Engineer: The target is a Fic family protein from Bacteroidales: MLIQKMEDSYMTMRDMADVCDIKDLKYFRESYIIPPLEDELIERLYSNQPKHPKQKYRLTEAAKEWLTGKN

The starting nanobody, numbered sequentially along its chain, is: QVQLQESGGGLVQAGGSLRLSCAKSGRDGMVLIVGWFRQAPGKEREFVAAIDAIGGDTNYADSVKGRFTILRDKGMNTAYLQMNSLEPEDTAVYYCAALAVIPGSGRFGTFWGQGTQVTVSS

In silico complex, binder last:
Amino acid sequence: MLIQKMEDSYMTMRDMADVCDIKDLKYFRESYIIPPLEDELIERLYSNQPKHPKQKYRLTEAAKEWLTGKN
Amino acid sequence: QVQLQESGGGLVQAGGSLRLSCAKSGRDGMVLIVGWFRQAPGKEREFVAAIDAIGGDTNYADSVKGRFTILRDKGMNTAYLQMNSLEPEDTAVYYCAALAVIPGSGRFGTFWGQGTQVTVSS
């Protein structure tokens, strides 16, 4: 139950690319996923397995501070 | 790179409703968060509401909870602020803001619209 709700708050790279209307997933990963991962603005569901076949991503706590109005 | 344009402001009587829109244009940005801020004359800009594009989580200032609803369309090209039960204290210039990933740079940018006036009369 709890684990399933945590997975629902994550998105796959495919879903994120579809929202952006970008079809080249290699380009999308290199340009849109890797940089914010390195900046700790998004995080992996499977942090110990970067290439996990069911990998998903979400905003970090640090990125969500923007939601509270801190500039 | 990312440009935001607000619309939907105007004059409304207390108790009324307005819907603000924020349209994104420009190339090559993935929006992570869209928010609304407001600034009344002589006051500092304050947070109103925000929505994250990944999980869909929303956050609201205490002063607007239950009256305002932030919405987004698929693809985050347009965000909306539905404002119900408006009060004179809601009078302000409302700004749309976005936190977006700039592809190829590894950098995040914060982008602001020009603002739209909302005036609530008693």

Analyst: All structures and binding effects here are computed predictions, not experimental findings.

Engineer: Is the effect of p.Gly35Leu, p.Leu99Val and p.Phe108Ile on the nanobody's affinity positive, negative or null?

Analyst: Negative, as predicted, so the starting design remains the current lead. Its Leu99 rests against target Trp66 and its Phe108 against target Pro36 and Leu41, while Gly35 has no steady partner. Smaller, beta-branched replacements may cover those surfaces less well, but the mutant cannot be placed reliably.

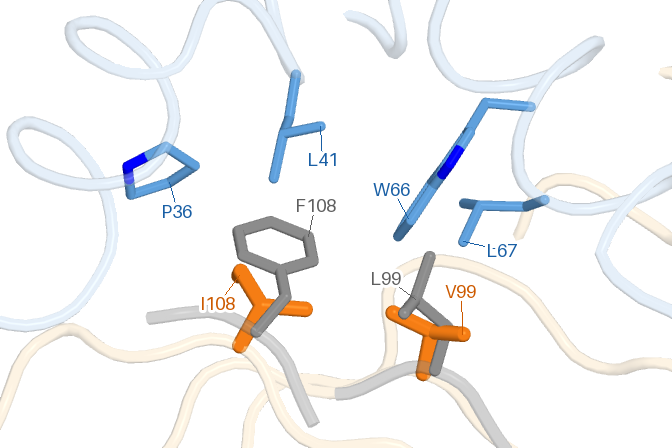
Mutations p.Phe108Ile and p.Leu99Val, old side chains gray and new ones orange, with target Pro36, Leu41 and Trp66 in blue. Dashes in these pictures mark polar contacts in a single prediction; the discussion ignores those that don't recur across predictions.

Engineer: Do p.Ala53Trp, p.Val101Ile and p.Gly106Ser improve binding, or are they a liability?

Analyst: They're a predicted liability and are dropped. In the current lead, Val101 lies against target Pro36, Ala53 grazes target Met11, and Gly106 grazes target Pro35 and Asp39. Each replacement adds bulk, so crowding is possible, though the new contacts are uncertain.

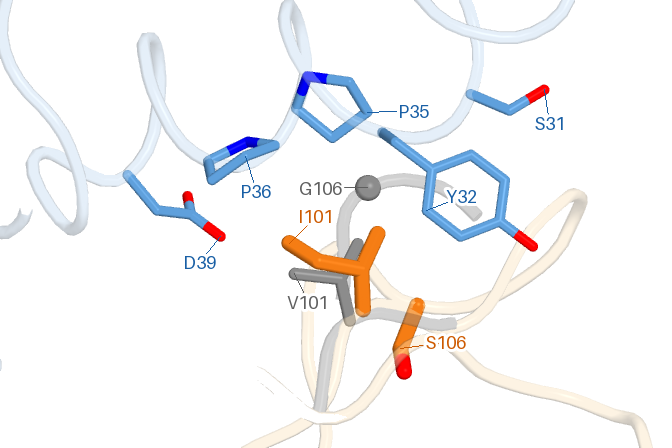
Mutations p.Val101Ile and p.Gly106Ser with target Pro35, Pro36 and Asp39.

Engineer: Do p.Gly29Ser, p.Ile33Leu and p.Ile54Phe weaken or strengthen the grip?

Analyst: They strengthen the modelled grip, and this mutant becomes the current lead. Binder Leu33 keeps target Leu59 and Leu67 and adds Lys64. Binder Phe54 keeps target Met11 and Met16 but loses Arg58 and Leu59, and binder Asp52 also leaves that leucine. Binder position 29 still only brushes target Tyr32. An aromatic ring may suit the flexible methionines, but the mutations share the credit.

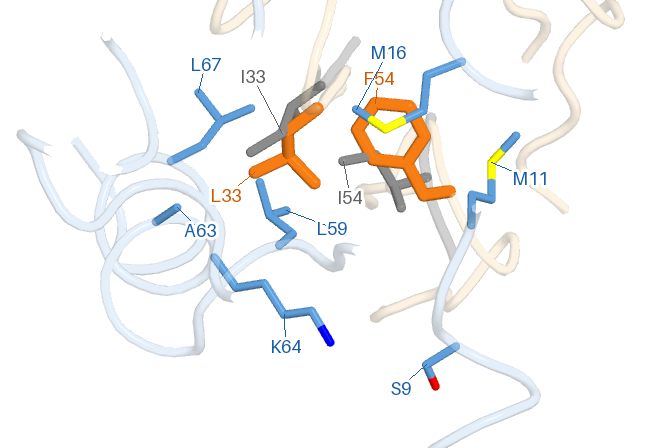
Mutations p.Ile54Phe and p.Ile33Leu with target Met11, Met16, Leu59, Lys64 and Leu67.

Engineer: True or false: p.Pro103Lys with p.Thr110Arg strengthens binding.

Analyst: False; predicted binding gets weaker, and neither is kept. Binder Lys103 stays against target Tyr32 and adds a backbone hydrogen bond. Binder Arg110 trades threonine's packing on target Trp66 for Leu67, and hydrogen bonds to the target backbone at Trp66, Leu67, Gly69 and Asn71. These gains don't explain the decline; losing proline's rigidity might contribute.

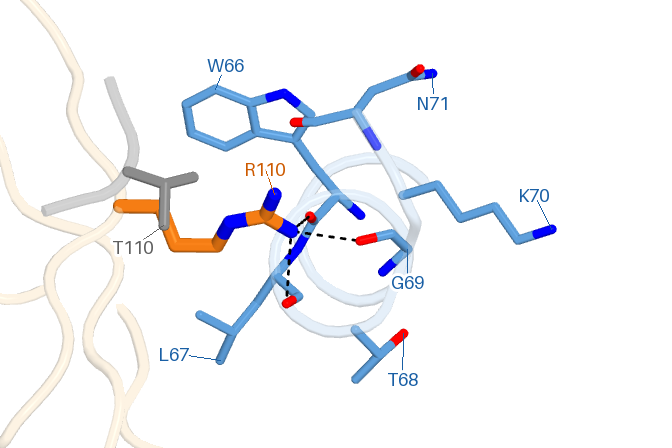
Mutation p.Thr110Arg with target Trp66, Leu67, Gly69 and Asn71.

Engineer: Is the effect of p.Phe54Asp, p.Leu99Ile and p.Gly104Ala positive, negative or null?

Analyst: Strongly negative for predicted affinity. The current lead stands, with Phe54 on target Met11 and Met16, Leu99 on target Trp66, and Gly104 skimming target Ser31. A carboxylate is probably a poor partner for nonpolar methionines, although the mutant has no dependable bound structure.

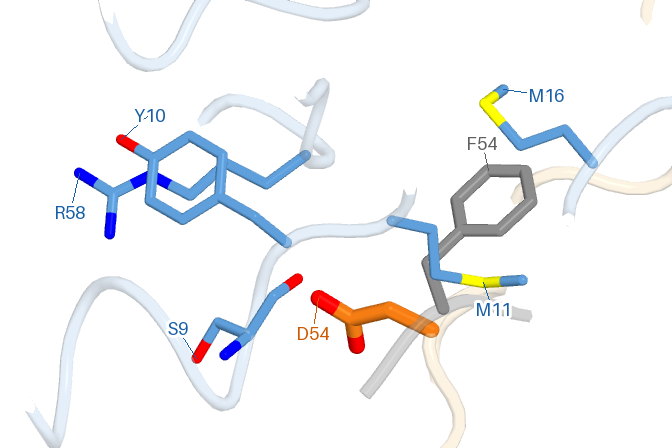
Mutation p.Phe54Asp, overlaid on the earlier design's pose, with target Met11 and Met16.

Engineer: Do p.Asp28Arg and p.Ala53Met improve binding, or are they a liability?

Analyst: They greatly improve predicted binding, and both join the current lead. Binder Asp28 hardly reaches target Tyr32, whereas arginine lies against it and target Ile22. Binder Met53 turns alanine's glancing contact with target Met11 into packing against Met11, Met16 and Val19. Both longer side chains plausibly cover nonpolar surface that their predecessors leave open.

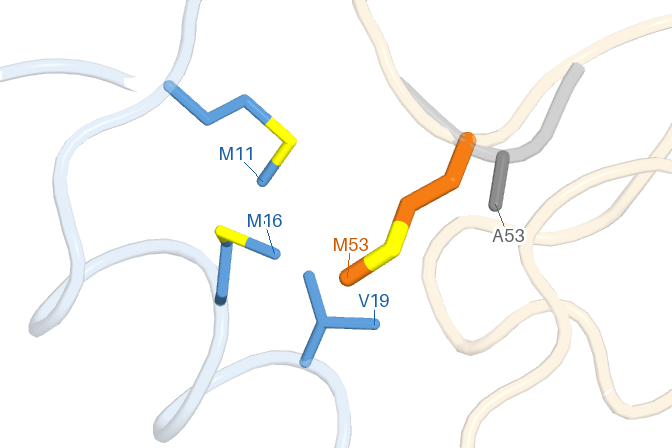
Mutation p.Ala53Met with target Met11, Met16 and Val19.

Engineer: Do p.Gly55Val and p.Gly109Tyr weaken or strengthen the grip?

Analyst: Neither; the predicted grip is essentially unchanged, so the current lead stays. Binder Val55 meets target Ser9. Binder Tyr109, unlike glycine, reaches target Leu41 and hydrogen bonds to Asp39, and binder Arg107 gains a salt bridge to target Glu38. However, binder Met53, Phe54 and Phe108 lose target Met11, Ile42 and Leu41, respectively, so gains and losses may cancel.

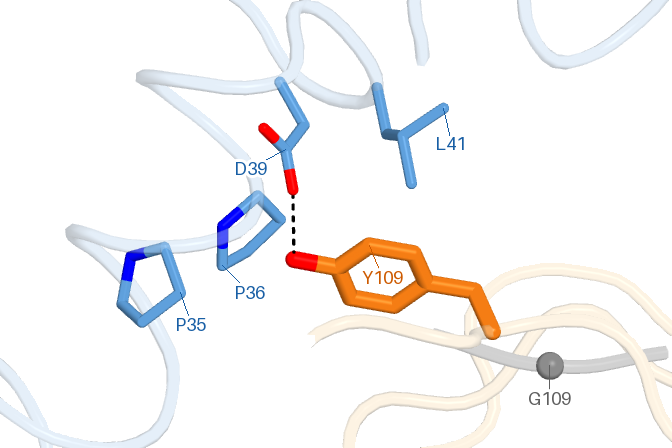
Mutation p.Gly109Tyr with target Asp39 and Leu41.

Engineer: True or false: p.Met30Phe with p.Val101Ile strengthens binding.

Analyst: False; computed binding gets much weaker, and both are discarded. Binder Phe30 retains target Met16, Cys20 and Tyr32 but exchanges Phe28 for Val19. Binder Ile101 keeps valine's partners, target Tyr32 and Pro36. Meanwhile, binder Met53 loses target Met11 and Met16, suggesting that the ring crowds their shared patch, though isoleucine may also cost something.

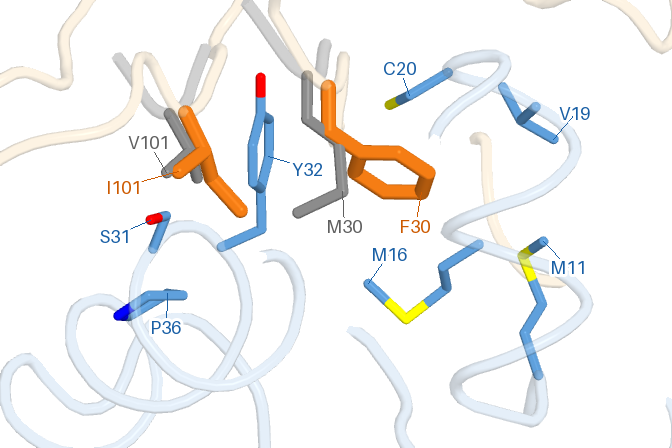
Mutations p.Met30Phe and p.Val101Ile with target Met16, Val19, Cys20, Tyr32 and Pro36.

Engineer: Is the effect of p.Met30Leu, p.Ile102Val and p.Gly109Tyr positive, negative or null?

Analyst: Positive for predicted affinity, making this the current lead. Binder Leu30 preserves methionine's contacts with target Met16, Cys20, Phe28 and Tyr32, while binder position 102 still lacks a steady partner. Binder Tyr109 covers target Pro36, Asp39 and Leu41, taking over the last from binder Phe108, and hydrogen bonds to target Asp39 and the Pro35 backbone. A ring with a hydroxyl seems suited to this partly polar patch, but its contribution isn't isolated.

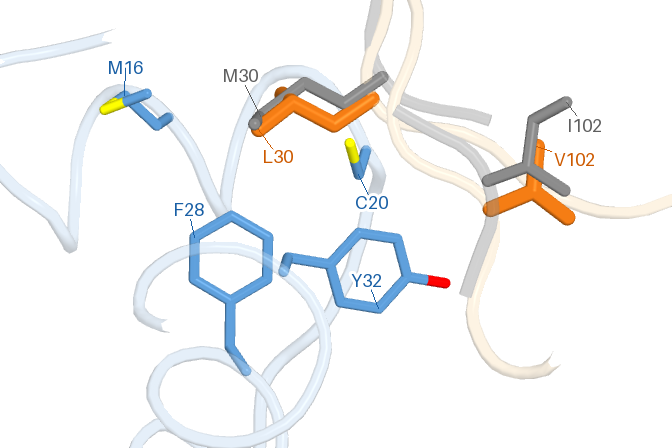
Mutations p.Met30Leu and p.Ile102Val with target Met16, Cys20, Phe28 and Tyr32.

Engineer: Do p.Gly55Val and p.Arg107Gly improve binding, or are they a liability?

Analyst: They're a large predicted liability and aren't retained. Binder Arg107 rests on target Pro35 and forms salt bridges with Glu38 and Asp39; glycine merely brushes Asp39. Binder Val55 reaches target Ser9, while binder Met53 loses target Met11, Met16 and Val19. Lost charge pairing and lost packing could both matter.

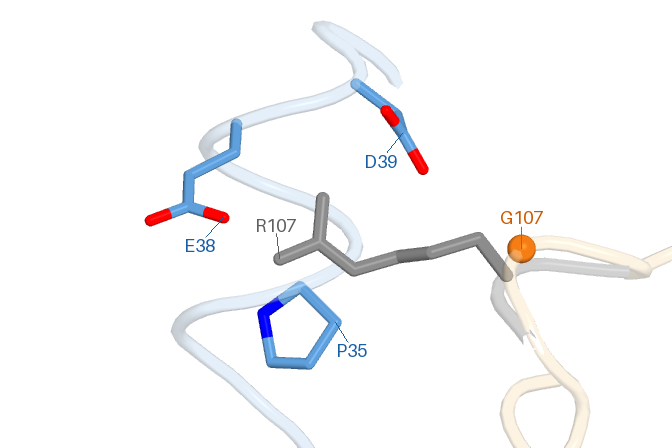
Mutation p.Arg107Gly with target Pro35, Glu38 and Asp39.

Engineer: Do p.Arg28Pro, p.Leu32Asp and p.Asp57Tyr weaken or strengthen the grip?

Analyst: They sharply weaken the expected grip, so the current lead holds. Its Arg28 contacts target Ile22, its Leu32 sits against target Ile42 and Leu59, and its Asp57 hydrogen bonds to target Ser9. Aspartate may bring charge onto a greasy surface and proline may distort CDR1, but the mutant's placement is unresolved.

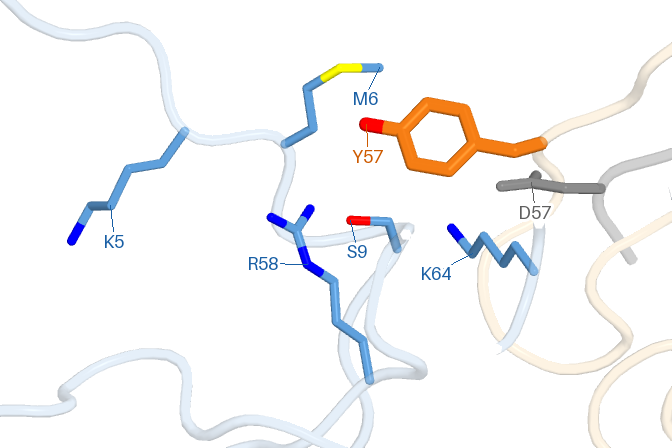
Mutation p.Asp57Tyr with target Ser9, Arg58 and Lys64.

Engineer: True or false: p.Gly55Val with p.Gly104Pro strengthens binding.

Analyst: False; modelled binding gets far weaker, so both glycines stay. Neither has a steady target contact, nor does the new proline, while valine meets target Ser9. Elsewhere, binder Met53, Leu99 and Arg107 lose target Met16, Ala63 and Pro35, respectively, though other contacts form. The glycines may permit loop shapes that position their neighbours.

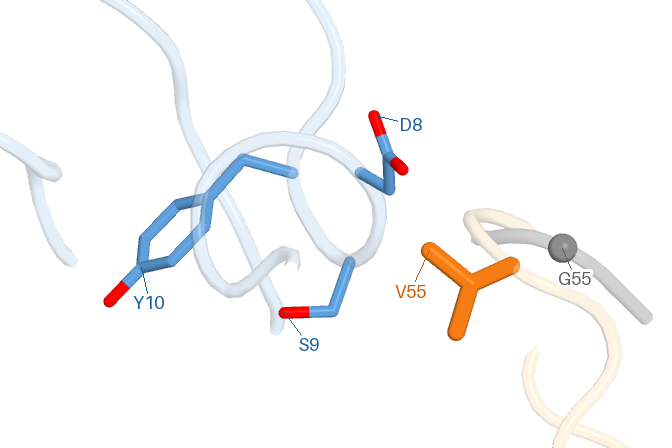
Mutation p.Gly55Val with target Asp8, Ser9 and Tyr10.

Engineer: Is the effect of p.Leu30Ile, p.Gly56Val and p.Val101Ala positive, negative or null?

Analyst: Strongly negative in the prediction, and none is kept. Binder Leu30 fits against target Met16, Cys20, Phe28 and Tyr32, and binder Val101 against target Tyr32 and Pro36; binder Gly56 has no lasting contact. Altered branching, a stiffer CDR2 or alanine's shorter reach could be responsible, but no trustworthy pose distinguishes them.

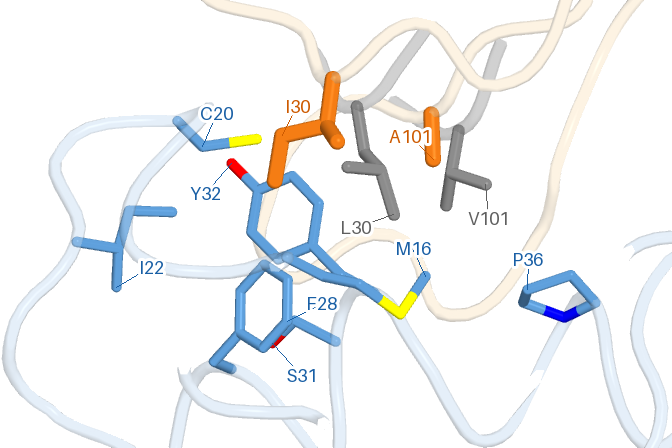
Mutations p.Leu30Ile and p.Val101Ala, overlaid on the earlier design's pose, with target Met16, Phe28, Tyr32 and Pro36.

Engineer: Do p.Leu33Met and p.Asn59Thr improve binding, or are they a liability?

Analyst: They're a major predicted liability, leaving the current lead unchanged. Binder Met33 keeps target Leu59, Trp66 and Leu67 and adds Lys64, while binder Thr59 loses asparagine's faint contact with target Thr68. Those local changes explain little. Binder Met53, however, comes away from target Met11, Met16 and Val19, suggesting an indirect cost.

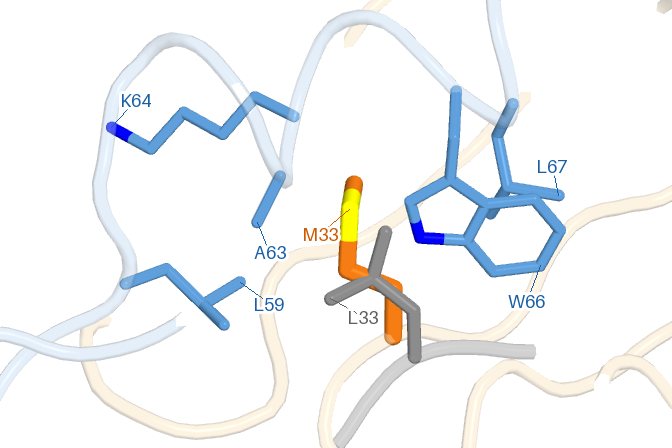
Mutation p.Leu33Met with target Leu59, Lys64, Trp66 and Leu67.

Engineer: Do p.Leu33Arg, p.Phe54Gly and p.Tyr109Arg weaken or strengthen the grip?

Analyst: They greatly weaken the predicted grip and are set aside. In the current lead, Leu33 meets target Leu59, Trp66 and Leu67; Phe54 spans target Met11, Met16, Tyr57, Arg58 and Leu59; and Tyr109 covers target Pro36, Asp39 and Leu41. Removing both rings and adding charge probably undermines these patches, though the mutant's arrangement is uncertain.

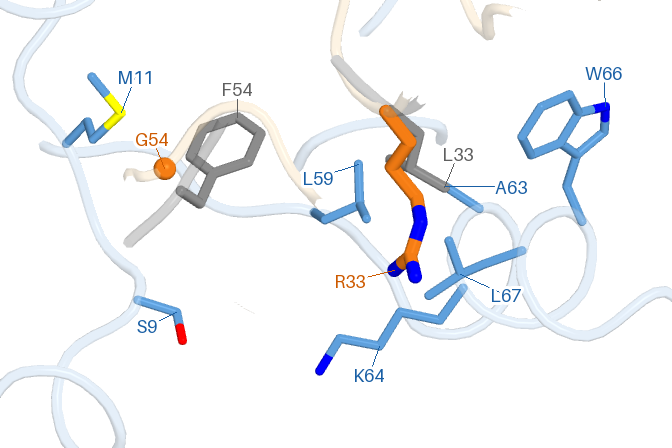
Mutations p.Phe54Gly and p.Leu33Arg, overlaid on the earlier design's pose, with target Met11, Leu59, Trp66 and Leu67.

Engineer: True or false: p.Phe54Tyr, p.Ala98Asp and p.Leu99Gln together strengthen binding.

Analyst: False; predicted binding gets much weaker, and the current lead remains. The mutant shifts on the target. Its Tyr54 keeps only target Met11 and Met16, its Gln99 keeps target Trp66 but loses Ala63, and its framework Phe47 leaves target Leu67 and Thr68. Binder Asp98, like alanine, only grazes target Trp66. Added polarity at these largely nonpolar sites is a plausible cause.

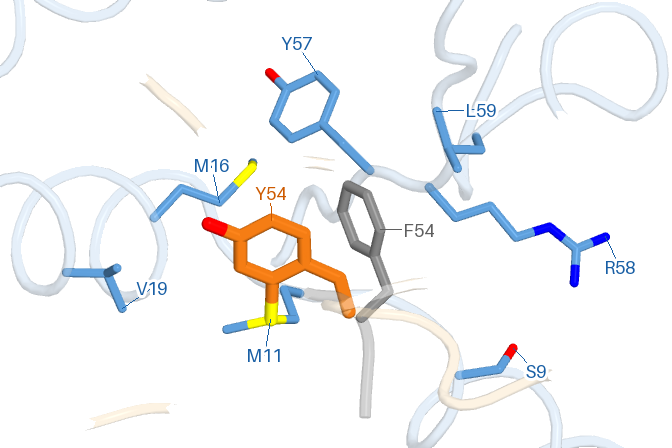
Mutation p.Phe54Tyr with target Met11, Met16, Tyr57, Arg58 and Leu59.

Engineer: Is the effect of p.Phe54Asp, p.Val101Pro and p.Tyr109Phe positive, negative or null?

Analyst: Strongly negative for computed affinity, so none is adopted. The binder gives up the ring beside target Met11 and Met16, the valine against target Tyr32 and Pro36, and the hydroxyl available to target Asp39 and the Pro35 backbone. Each loss could hurt, but the new contacts cannot be assigned with confidence.

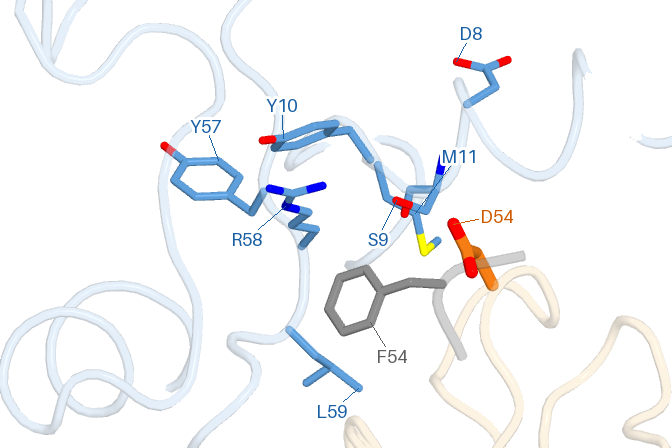
Mutation p.Phe54Asp with target Met11, Tyr57, Arg58 and Leu59.

Engineer: Which design is best overall?

Analyst: The one carrying p.Asp28Arg, p.Gly29Ser, p.Met30Leu, p.Ile33Leu, p.Ala53Met, p.Ile54Phe, p.Ile102Val and p.Gly109Tyr. It has a confidently modelled interface and is predicted to bind far better than the start: QVQLQESGGGLVQAGGSLRLSCAKSGRRSLVLLVGWFRQAPGKEREFVAAIDMFGGDTNYADSVKGRFTILRDKGMNTAYLQMNSLEPEDTAVYYCAALAVVPGSGRFYTFWGQGTQVTVSS

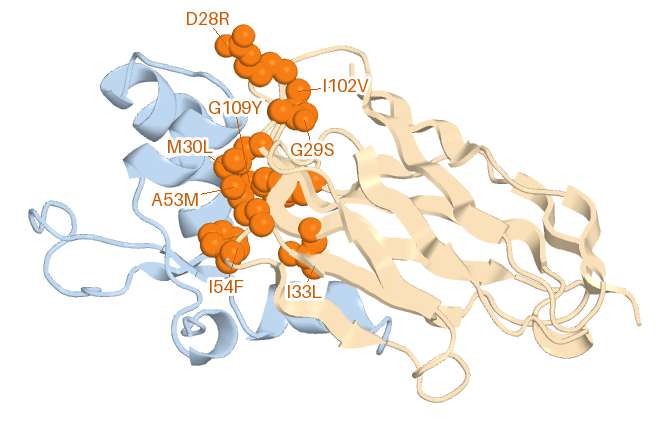
The whole final complex, target pale blue and binder pale orange, with side chains that differ from the start as orange spheres.

Engineer: What does this target want from a binder?

Analyst: The predictions favor broad nonpolar coverage. In CDR1, that means leucines: binder Leu30 against target Met16, Cys20, Phe28 and Tyr32, and binder Leu32 and Leu33 around target Leu59, with the long binder Arg28 reaching target Ile22. In CDR2, flexible Met53 and aromatic Phe54 cover target Met11 and Met16. In CDR3, aliphatic Leu99 and Val101 meet target Trp66 and Pro36, while positive Arg107 and hydrogen-bonding Tyr109 engage the acidic patch at target Glu38 and Asp39.

They disfavor combinations that put charge on nonpolar patches, remove binder Arg107, replace binder Gly55, Gly56 or Gly104, or pull binder Met53 off its partners. Since the mutations come in groups, these preferences are inferences, but added contacts alone do not ensure better predicted binding.